Student: The target is a DUF2513 domain-containing protein from Croceicoccus marinus, possibly just one domain of it.

Target sequence: MTRDMDTVRSLLLAIAGRSSDQAKEPFNDERFSGDELDFYMPLLSERGLIKTEMFNPLGANNIWLSVRLTWDGHDFLDTIRDDEIWRQTKEGVQKAGGFSLDLLKALAKGLVKKKIETHTGVELDL

Starting minibinder, 64 residues: SEEEEEELFEKFLKVIRLFSRMIKKNGGGSPRTRNQYEILKASFRERFKDNPNPDEIIEEIESQ

Folding the sequences together gives this model.
Amino acid sequence: MTRDMDTVRSLLLAIAGRSSDQAKEPFNDERFSGDELDFYMPLLSERGLIKTEMFNPLGANNIWLSVRLTWDGHDFLDTIRDDEIWRQTKEGVQKAGGFSLDLLKALAKGLVKKKIETHTGVELDL
Amino acid sequence: SEEEEEELFEKFLKVIRLFSRMIKKNGGGSPRTRNQYEILKASFRERFKDNPNPDEIIEEIESQ
């Protein structure tokens, strides 16, 4: 399985959309296979975008508990919620020749900064 | 060790309780969620089969 930008965005959106009651439950969202969750959850946690607790019942996919975004995860997601920003961000990353989460985050931040400066006339130091 | 076994046992109970509550709350859960839960219960029964009452423990949790 290779890292897919749209799957990362969709998973972060799904995590952010859970109520406080749902956050207490094992993560269950039919849009994502067990194999996808086993692939993406550790990667997103490693990069500091989410926190989660893993439980592995013998011989099965992991159960992902207490899944939530970190502050950095929320900030990143907020930069890419807008579909046009997301489209431009993906386009820039694809032109760079491969997926890089660091590049994705930096580009999304830069595009949001440019949009705000154009709209307000205020130069941001980001 | 006995401490590690006790910790695993309690973790299984915690997760089984979470699934049981989620399934009841969501009208029996999705087919994938129900399958996950059945696998979890089977894993618990096999891992602690020498304990006196793994099935009774599950039944008690599900009755709550």

Where does the binder sit?

Tutor: Its first two helices cover target strand residues Glu53, Phe55 and Ile63, along with loops carrying Glu25 to Glu30 and Pro57 to Leu58. Every structure and binding outcome here is computed rather than measured. Each variant is built on and compared with the reference, the best design so far.

Student: In which direction does Phe19→Gln/Asn26→Gln/Arg32→Ala push predicted binding?

Tutor: Downward. Binder Gln26 gains a hydrogen bond to target Glu25, but Gln19 lacks the phenylalanine's contact with target Ile63, and Ala32 cannot form a salt bridge with target Glu30. Either loss could matter.

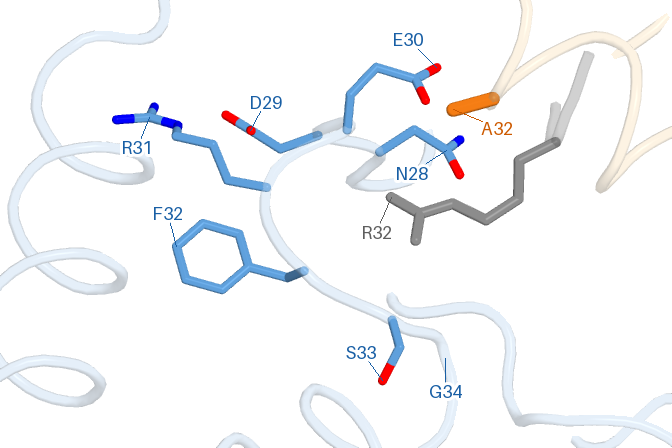
Arg32→Ala near target Asn28 and Glu30, with the old side chain gray, the new one orange and target residues blue. Only one of the repeated predictions is pictured each time, with dashes for its possible hydrogen bonds; the text follows the consensus of the predictions, so the two can differ.

Student: Claim: Phe12→Tyr/Val15→Trp/Ser30→His and the reference bind about equally. True or false?

Tutor: False; predicted binding is far worse. In the first helix, Tyr12 keeps target Phe55, but Trp15 leaves Phe55 and Ile63 for Leu65. Binder His30 loses the hydrogen bond to target Glu30. The binder shifts, perhaps to accommodate tryptophan's bulk.

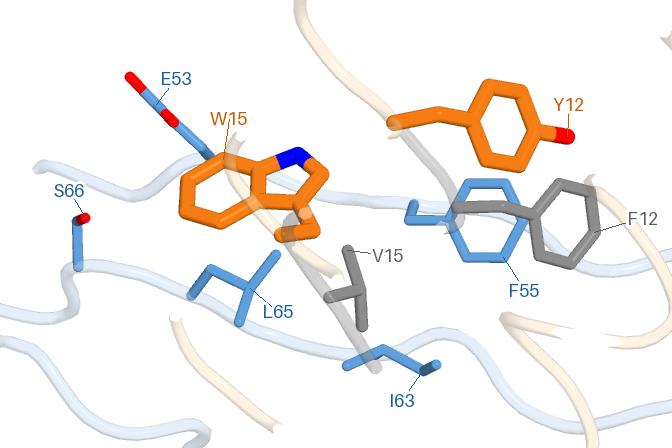
Val15→Trp and Phe12→Tyr near target Phe55, Ile63 and Leu65.

Student: Judge Lys25→Pro: does predicted binding drop?

Tutor: Yes, it drops. The binder's salt bridge to target Glu25 disappears, and proline makes no lasting contact. It may also distort the first helix.

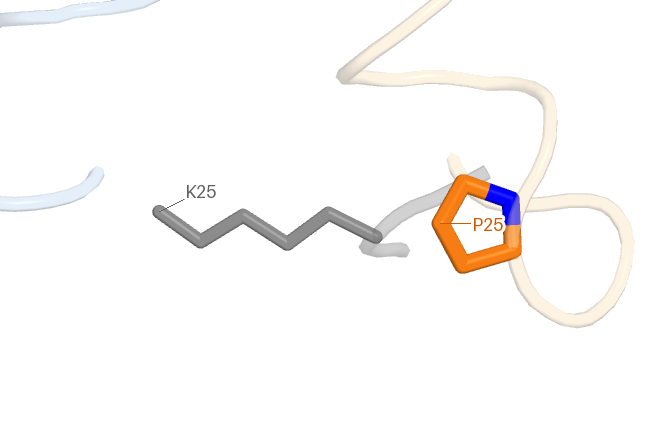
Lys25→Pro, with the old binder laid onto the new pose and no target residue close enough to draw.

Student: Which way does Phe19→Val/Ser30→Val/Ser43→Gln move predicted binding?

Tutor: Sharply downward. Binder Val19 only grazes target Pro26 and misses Ile63, while Val30 has no hydroxyl to offer target Glu30. In the second helix, Gln43 keeps the hydrogen bond to target Leu58's backbone, so the other mutations seem likelier causes.

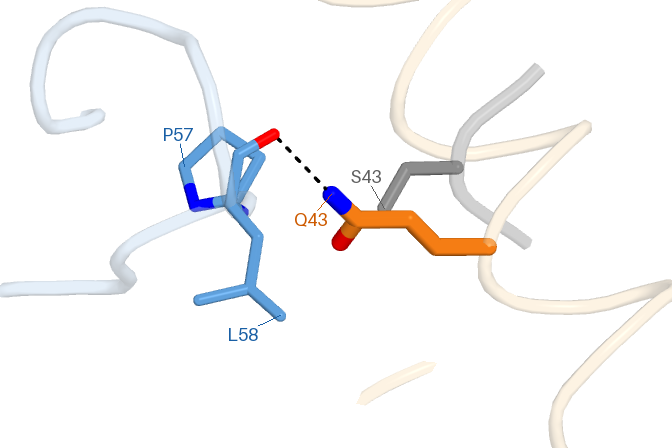
Ser43→Gln beside target Pro57 and Leu58.

Student: Is Leu8→Ile/Asn26→Tyr/Leu40→Met about equal to the reference?

Tutor: No, it is predicted to bind worse. Binder Tyr26 hydrogen-bonds to target Glu25, but Ile8 loses target Phe55, and Met40 trades target Ile63 for Pro57. The new polar contact apparently cannot offset the disturbed hydrophobic packing.

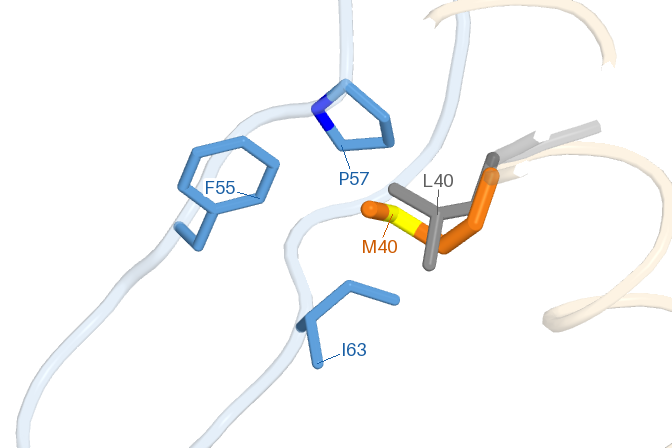
Leu40→Met near target Phe55, Pro57 and Ile63.

Student: Does predicted binding drop with Leu18→Trp/Phe19→Tyr/Ser30→Tyr?

Tutor: Yes, steeply. Binder Trp18 extends from target Pro26 to Glu25 and Asn28, yet Tyr19 loses Pro26 and only skims Ile63. Binder Tyr30 lacks serine's hydrogen bond to target Glu30. The larger side chains may crowd the fit.

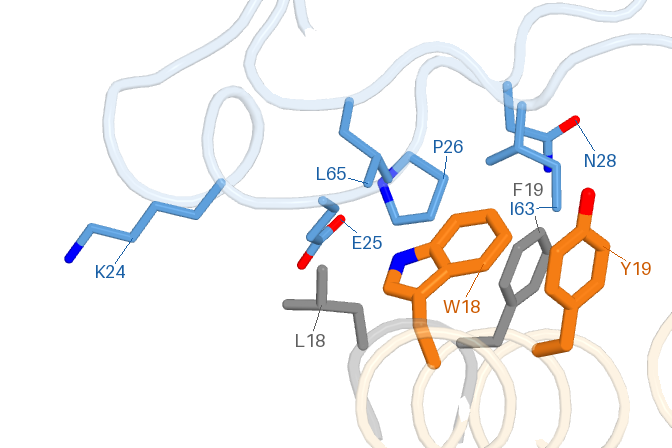
Leu18→Trp and Phe19→Tyr near target Glu25, Pro26, Asn28 and Ile63.

Student: Where does Lys11→Glu/Ile39→Lys/Leu40→Phe send predicted binding?

Tutor: Far down, with no reliable placement of the binder, so explanations are tentative. Binder Lys11 pairs with target Glu53 in the reference, and glutamate could repel it. Phe40 may overfill leucine's space against target Phe55 and Ile63, while Lys39 puts charge near target Ala60.

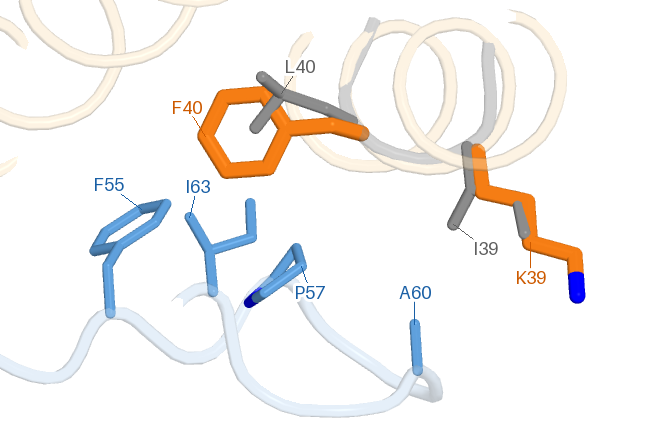
Leu40→Phe and Ile39→Lys, laid onto the earlier pose, near target Phe55, Ala60 and Ile63.

Student: Lys11→His/Phe12→Lys/Met22→Ser matches the reference: true or false?

Tutor: False; modelled binding is much weaker. Binder His11 and Lys12 still touch target Phe55, but the salt bridges to target Glu53 vanish. Binder Ser22 hydrogen-bonds to target Glu25 yet gives up methionine's packing along that loop. Both polar and nonpolar contacts suffer.

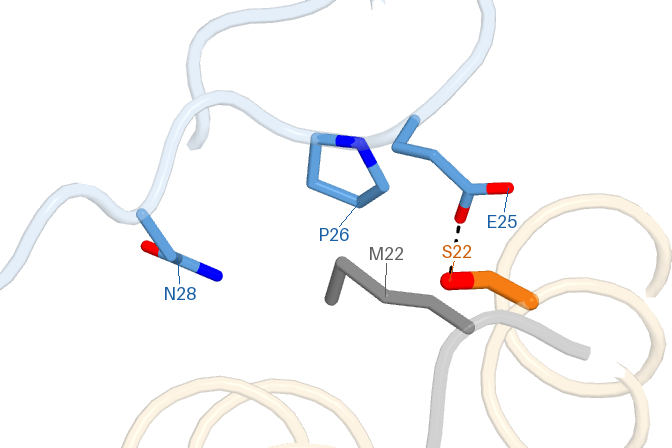
Met22→Ser beside target Glu25, Pro26 and Asn28.

Student: Judge Phe12→Leu: does predicted binding fall?

Tutor: Yes, a long way. Leucine still meets target Phe55, but binder Lys14 loses its salt bridge to target Glu53. An aromatic ring may seat the helix against Phe55 in a way leucine cannot.

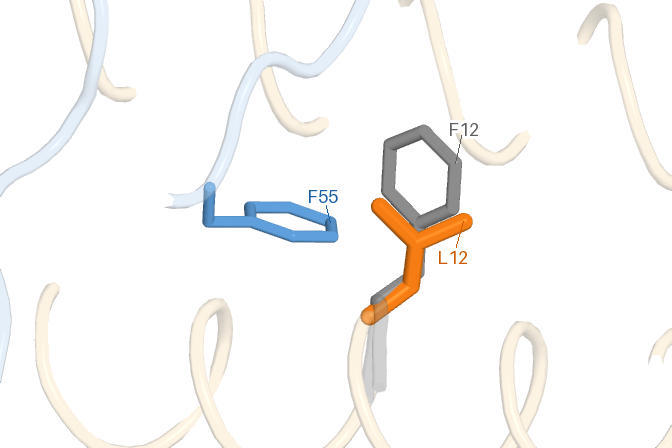
Phe12→Leu beside target Phe55.

Student: In which direction does Leu18→Phe/Ser30→Ala/Leu40→Lys push predicted binding?

Tutor: Strongly downward, and the pose becomes uncertain. Plausibly, binder Lys40 brings charge into the hydrophobic patch at target Phe55 and Ile63. Binder Ala30 also lacks the hydroxyl for target Glu30, and Phe18 adds bulk beside target Pro26.

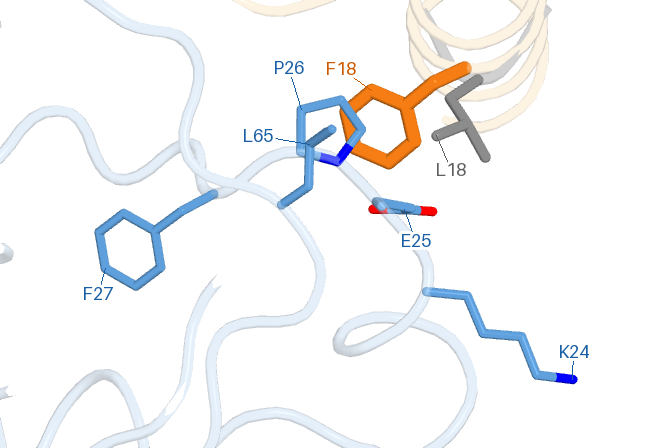
Leu18→Phe, laid onto the earlier pose, near target Glu25, Pro26 and Leu65.

Student: Claim: Lys11→Arg/Phe12→Leu/Lys25→Leu binds about as well as the reference.

Tutor: False; it is predicted to be far worse, with no dependable pose. Binder Arg11 retains a positive charge, but Leu12 is already costly alone, and Leu25 cannot pair with target Glu25.

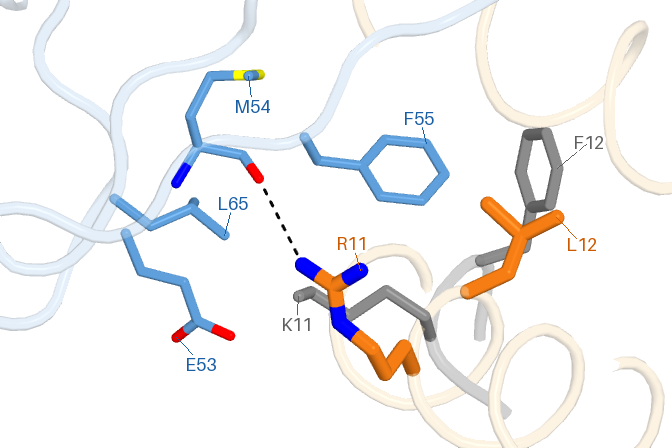
Lys11→Arg and Phe12→Leu near target Glu53 and Phe55.

Student: Does Lys11→Trp/Lys14→Leu/Phe19→Ile lower predicted binding?

Tutor: Yes, greatly, and the binder's position is unresolved. The lysines that pair with target Glu53 are gone, as is the ring spanning target Pro26 and Ile63. Their separate costs are unknown.

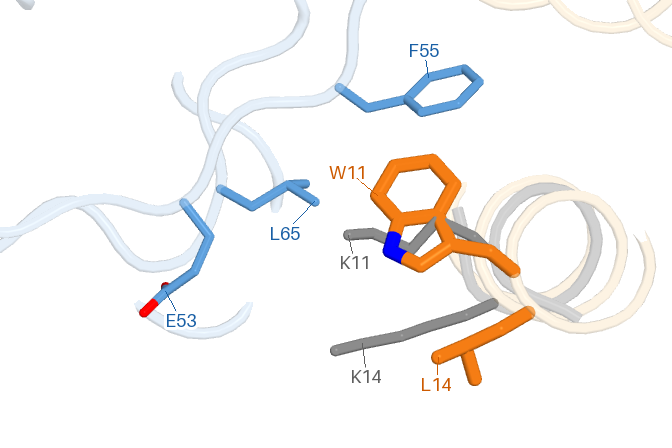
Lys11→Trp and Lys14→Leu near target Glu53, Phe55 and Leu65.

Student: Which way does Phe12→Ile take predicted binding?

Tutor: Downward, though less severely than leucine. Again contact with target Phe55 survives while binder Lys14 loses target Glu53, suggesting that hydrophobicity alone is insufficient here. The contacts don't explain the gap between isoleucine and leucine.

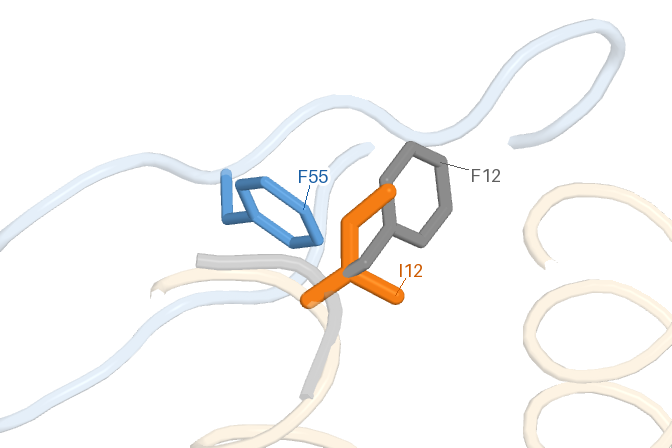
Phe12→Ile beside target Phe55.

Student: Lys11→Arg and the reference bind about equally: true or false?

Tutor: True, by prediction, and the reference stays. Arginine still lies against target Phe55 and swaps the Glu53 salt bridge for a hydrogen bond to target Met54's backbone. That may offset the losses, which include binder Leu8's contact with Phe55.

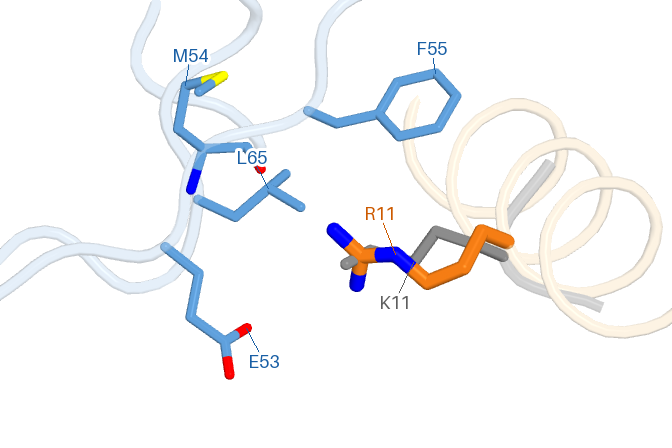
Lys11→Arg near target Glu53, Met54 and Phe55.

Student: Judge Thr33→Val: does predicted binding drop?

Tutor: No, it climbs, making this the new reference. Threonine, in the binder's second helix, only brushes target Asn28 and Glu30, whereas valine rests against Asn28. Replacing a hydroxyl with a methyl probably improves packing without adding bulk.

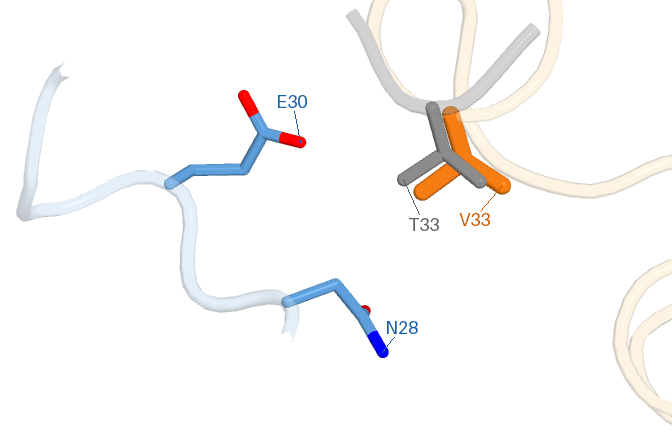
Thr33→Val beside target Asn28 and Glu30.

Student: With Val33 in place, where does Ser30→Gly/Arg32→Phe/Leu40→Val push predicted binding?

Tutor: Downward. Binder Gly30 loses the hydrogen bond to target Glu30, and Phe32 touches target Asn28 in place of arginine's bonds to the loop backbone. Binder Val40 keeps target Ile63 and adds Pro57, so the polar losses look the likelier cause.

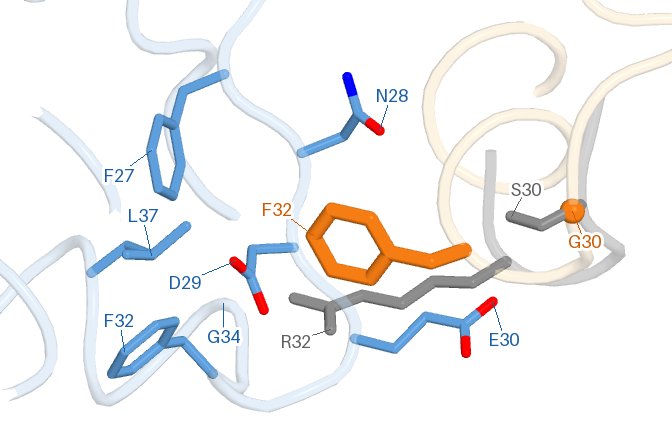
Arg32→Phe and Ser30→Gly near target Asn28, Asp29, Glu30 and Phe32.

Student: Claim: Phe12→Tyr/Arg32→Asn/Glu59→Ala and the reference bind about equally.

Tutor: False; predicted binding is better, and this becomes the reference. Binder Tyr12 keeps a ring against target Phe55, adds Pro57 and hydrogen-bonds to Leu58's backbone. Binder Asn32 replaces arginine's loop-backbone bonds with hydrogen bonds to target Glu30. Position 59, in the third helix, makes no stable target contact either way. No mutation is isolated, though tyrosine's earlier poor showing may reflect its companions, Trp15 and His30.

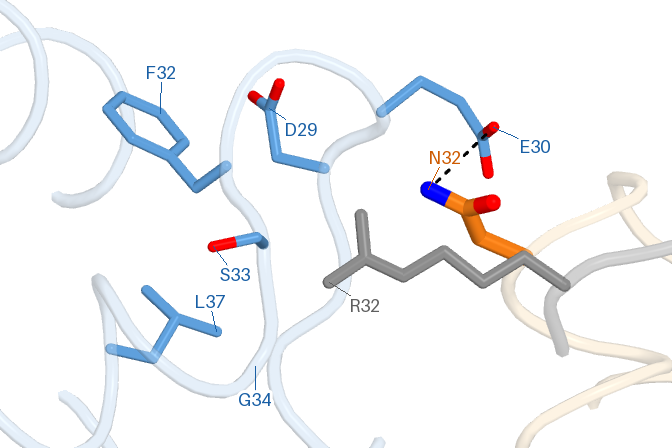
Arg32→Asn near target Asp29, Glu30 and Phe32.

Student: Does predicted binding drop with Gln36→Lys?

Tutor: No, it holds steady, so the reference stays. In the second helix, glutamine grazes target Asn62 and Ile63, while lysine grazes target Phe27, Asn28 and Leu37. Neither appears to contribute much.

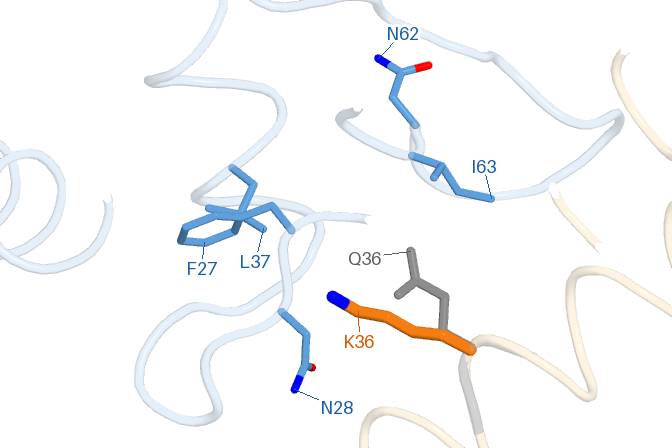
Gln36→Lys among target Phe27, Asn28, Leu37, Asn62 and Ile63.

Student: Which design comes out best overall?

Tutor: The one carrying Phe12→Tyr/Arg32→Asn/Thr33→Val/Glu59→Ala. It is predicted to bind better than the start, with a confidently modelled interface.

Final sequence: SEEEEEELFEKYLKVIRLFSRMIKKNGGGSPNVRNQYEILKASFRERFKDNPNPDEIIAEIESQ

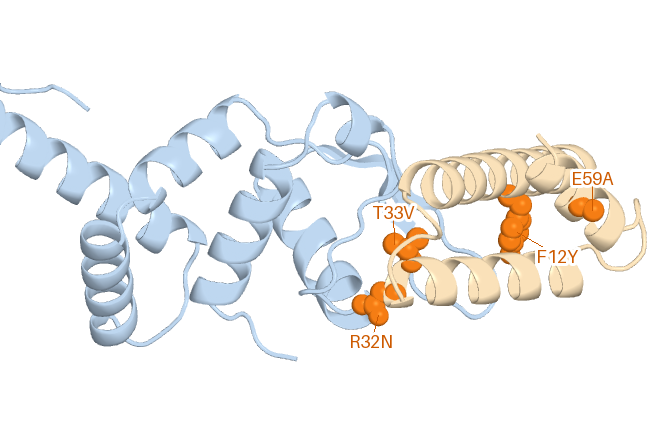
The final complex, with the target pale blue, the binder pale orange and side chains that differ from the start as orange spheres.

Student: So what does this target want from a binder?

Tutor: The predictions favor hydrophobic cover over target Phe55, Ile63 and Pro26, supplied by binder Leu8, Val15, Leu18, Phe19, Met22 and Leu40, plus an aromatic ring at position 12. Tyrosine there can also reach the backbone of target Leu58, as binder Ser43 does.

Around that patch, they favor positive side chains at binder positions 11, 14 and 25, facing target Glu53 and Glu25. Small hydrogen-bonding residues such as binder Ser30 and Asn32 suit target Glu30, and valine at 33 suits target Asn28.

They disfavor leucine or isoleucine at binder position 12 and proline at 25. On less certain evidence from combined mutations, avoid tryptophan at 15 or 18, replacing Phe19 or Ser30, charge at 40, and an acidic residue facing target Glu53.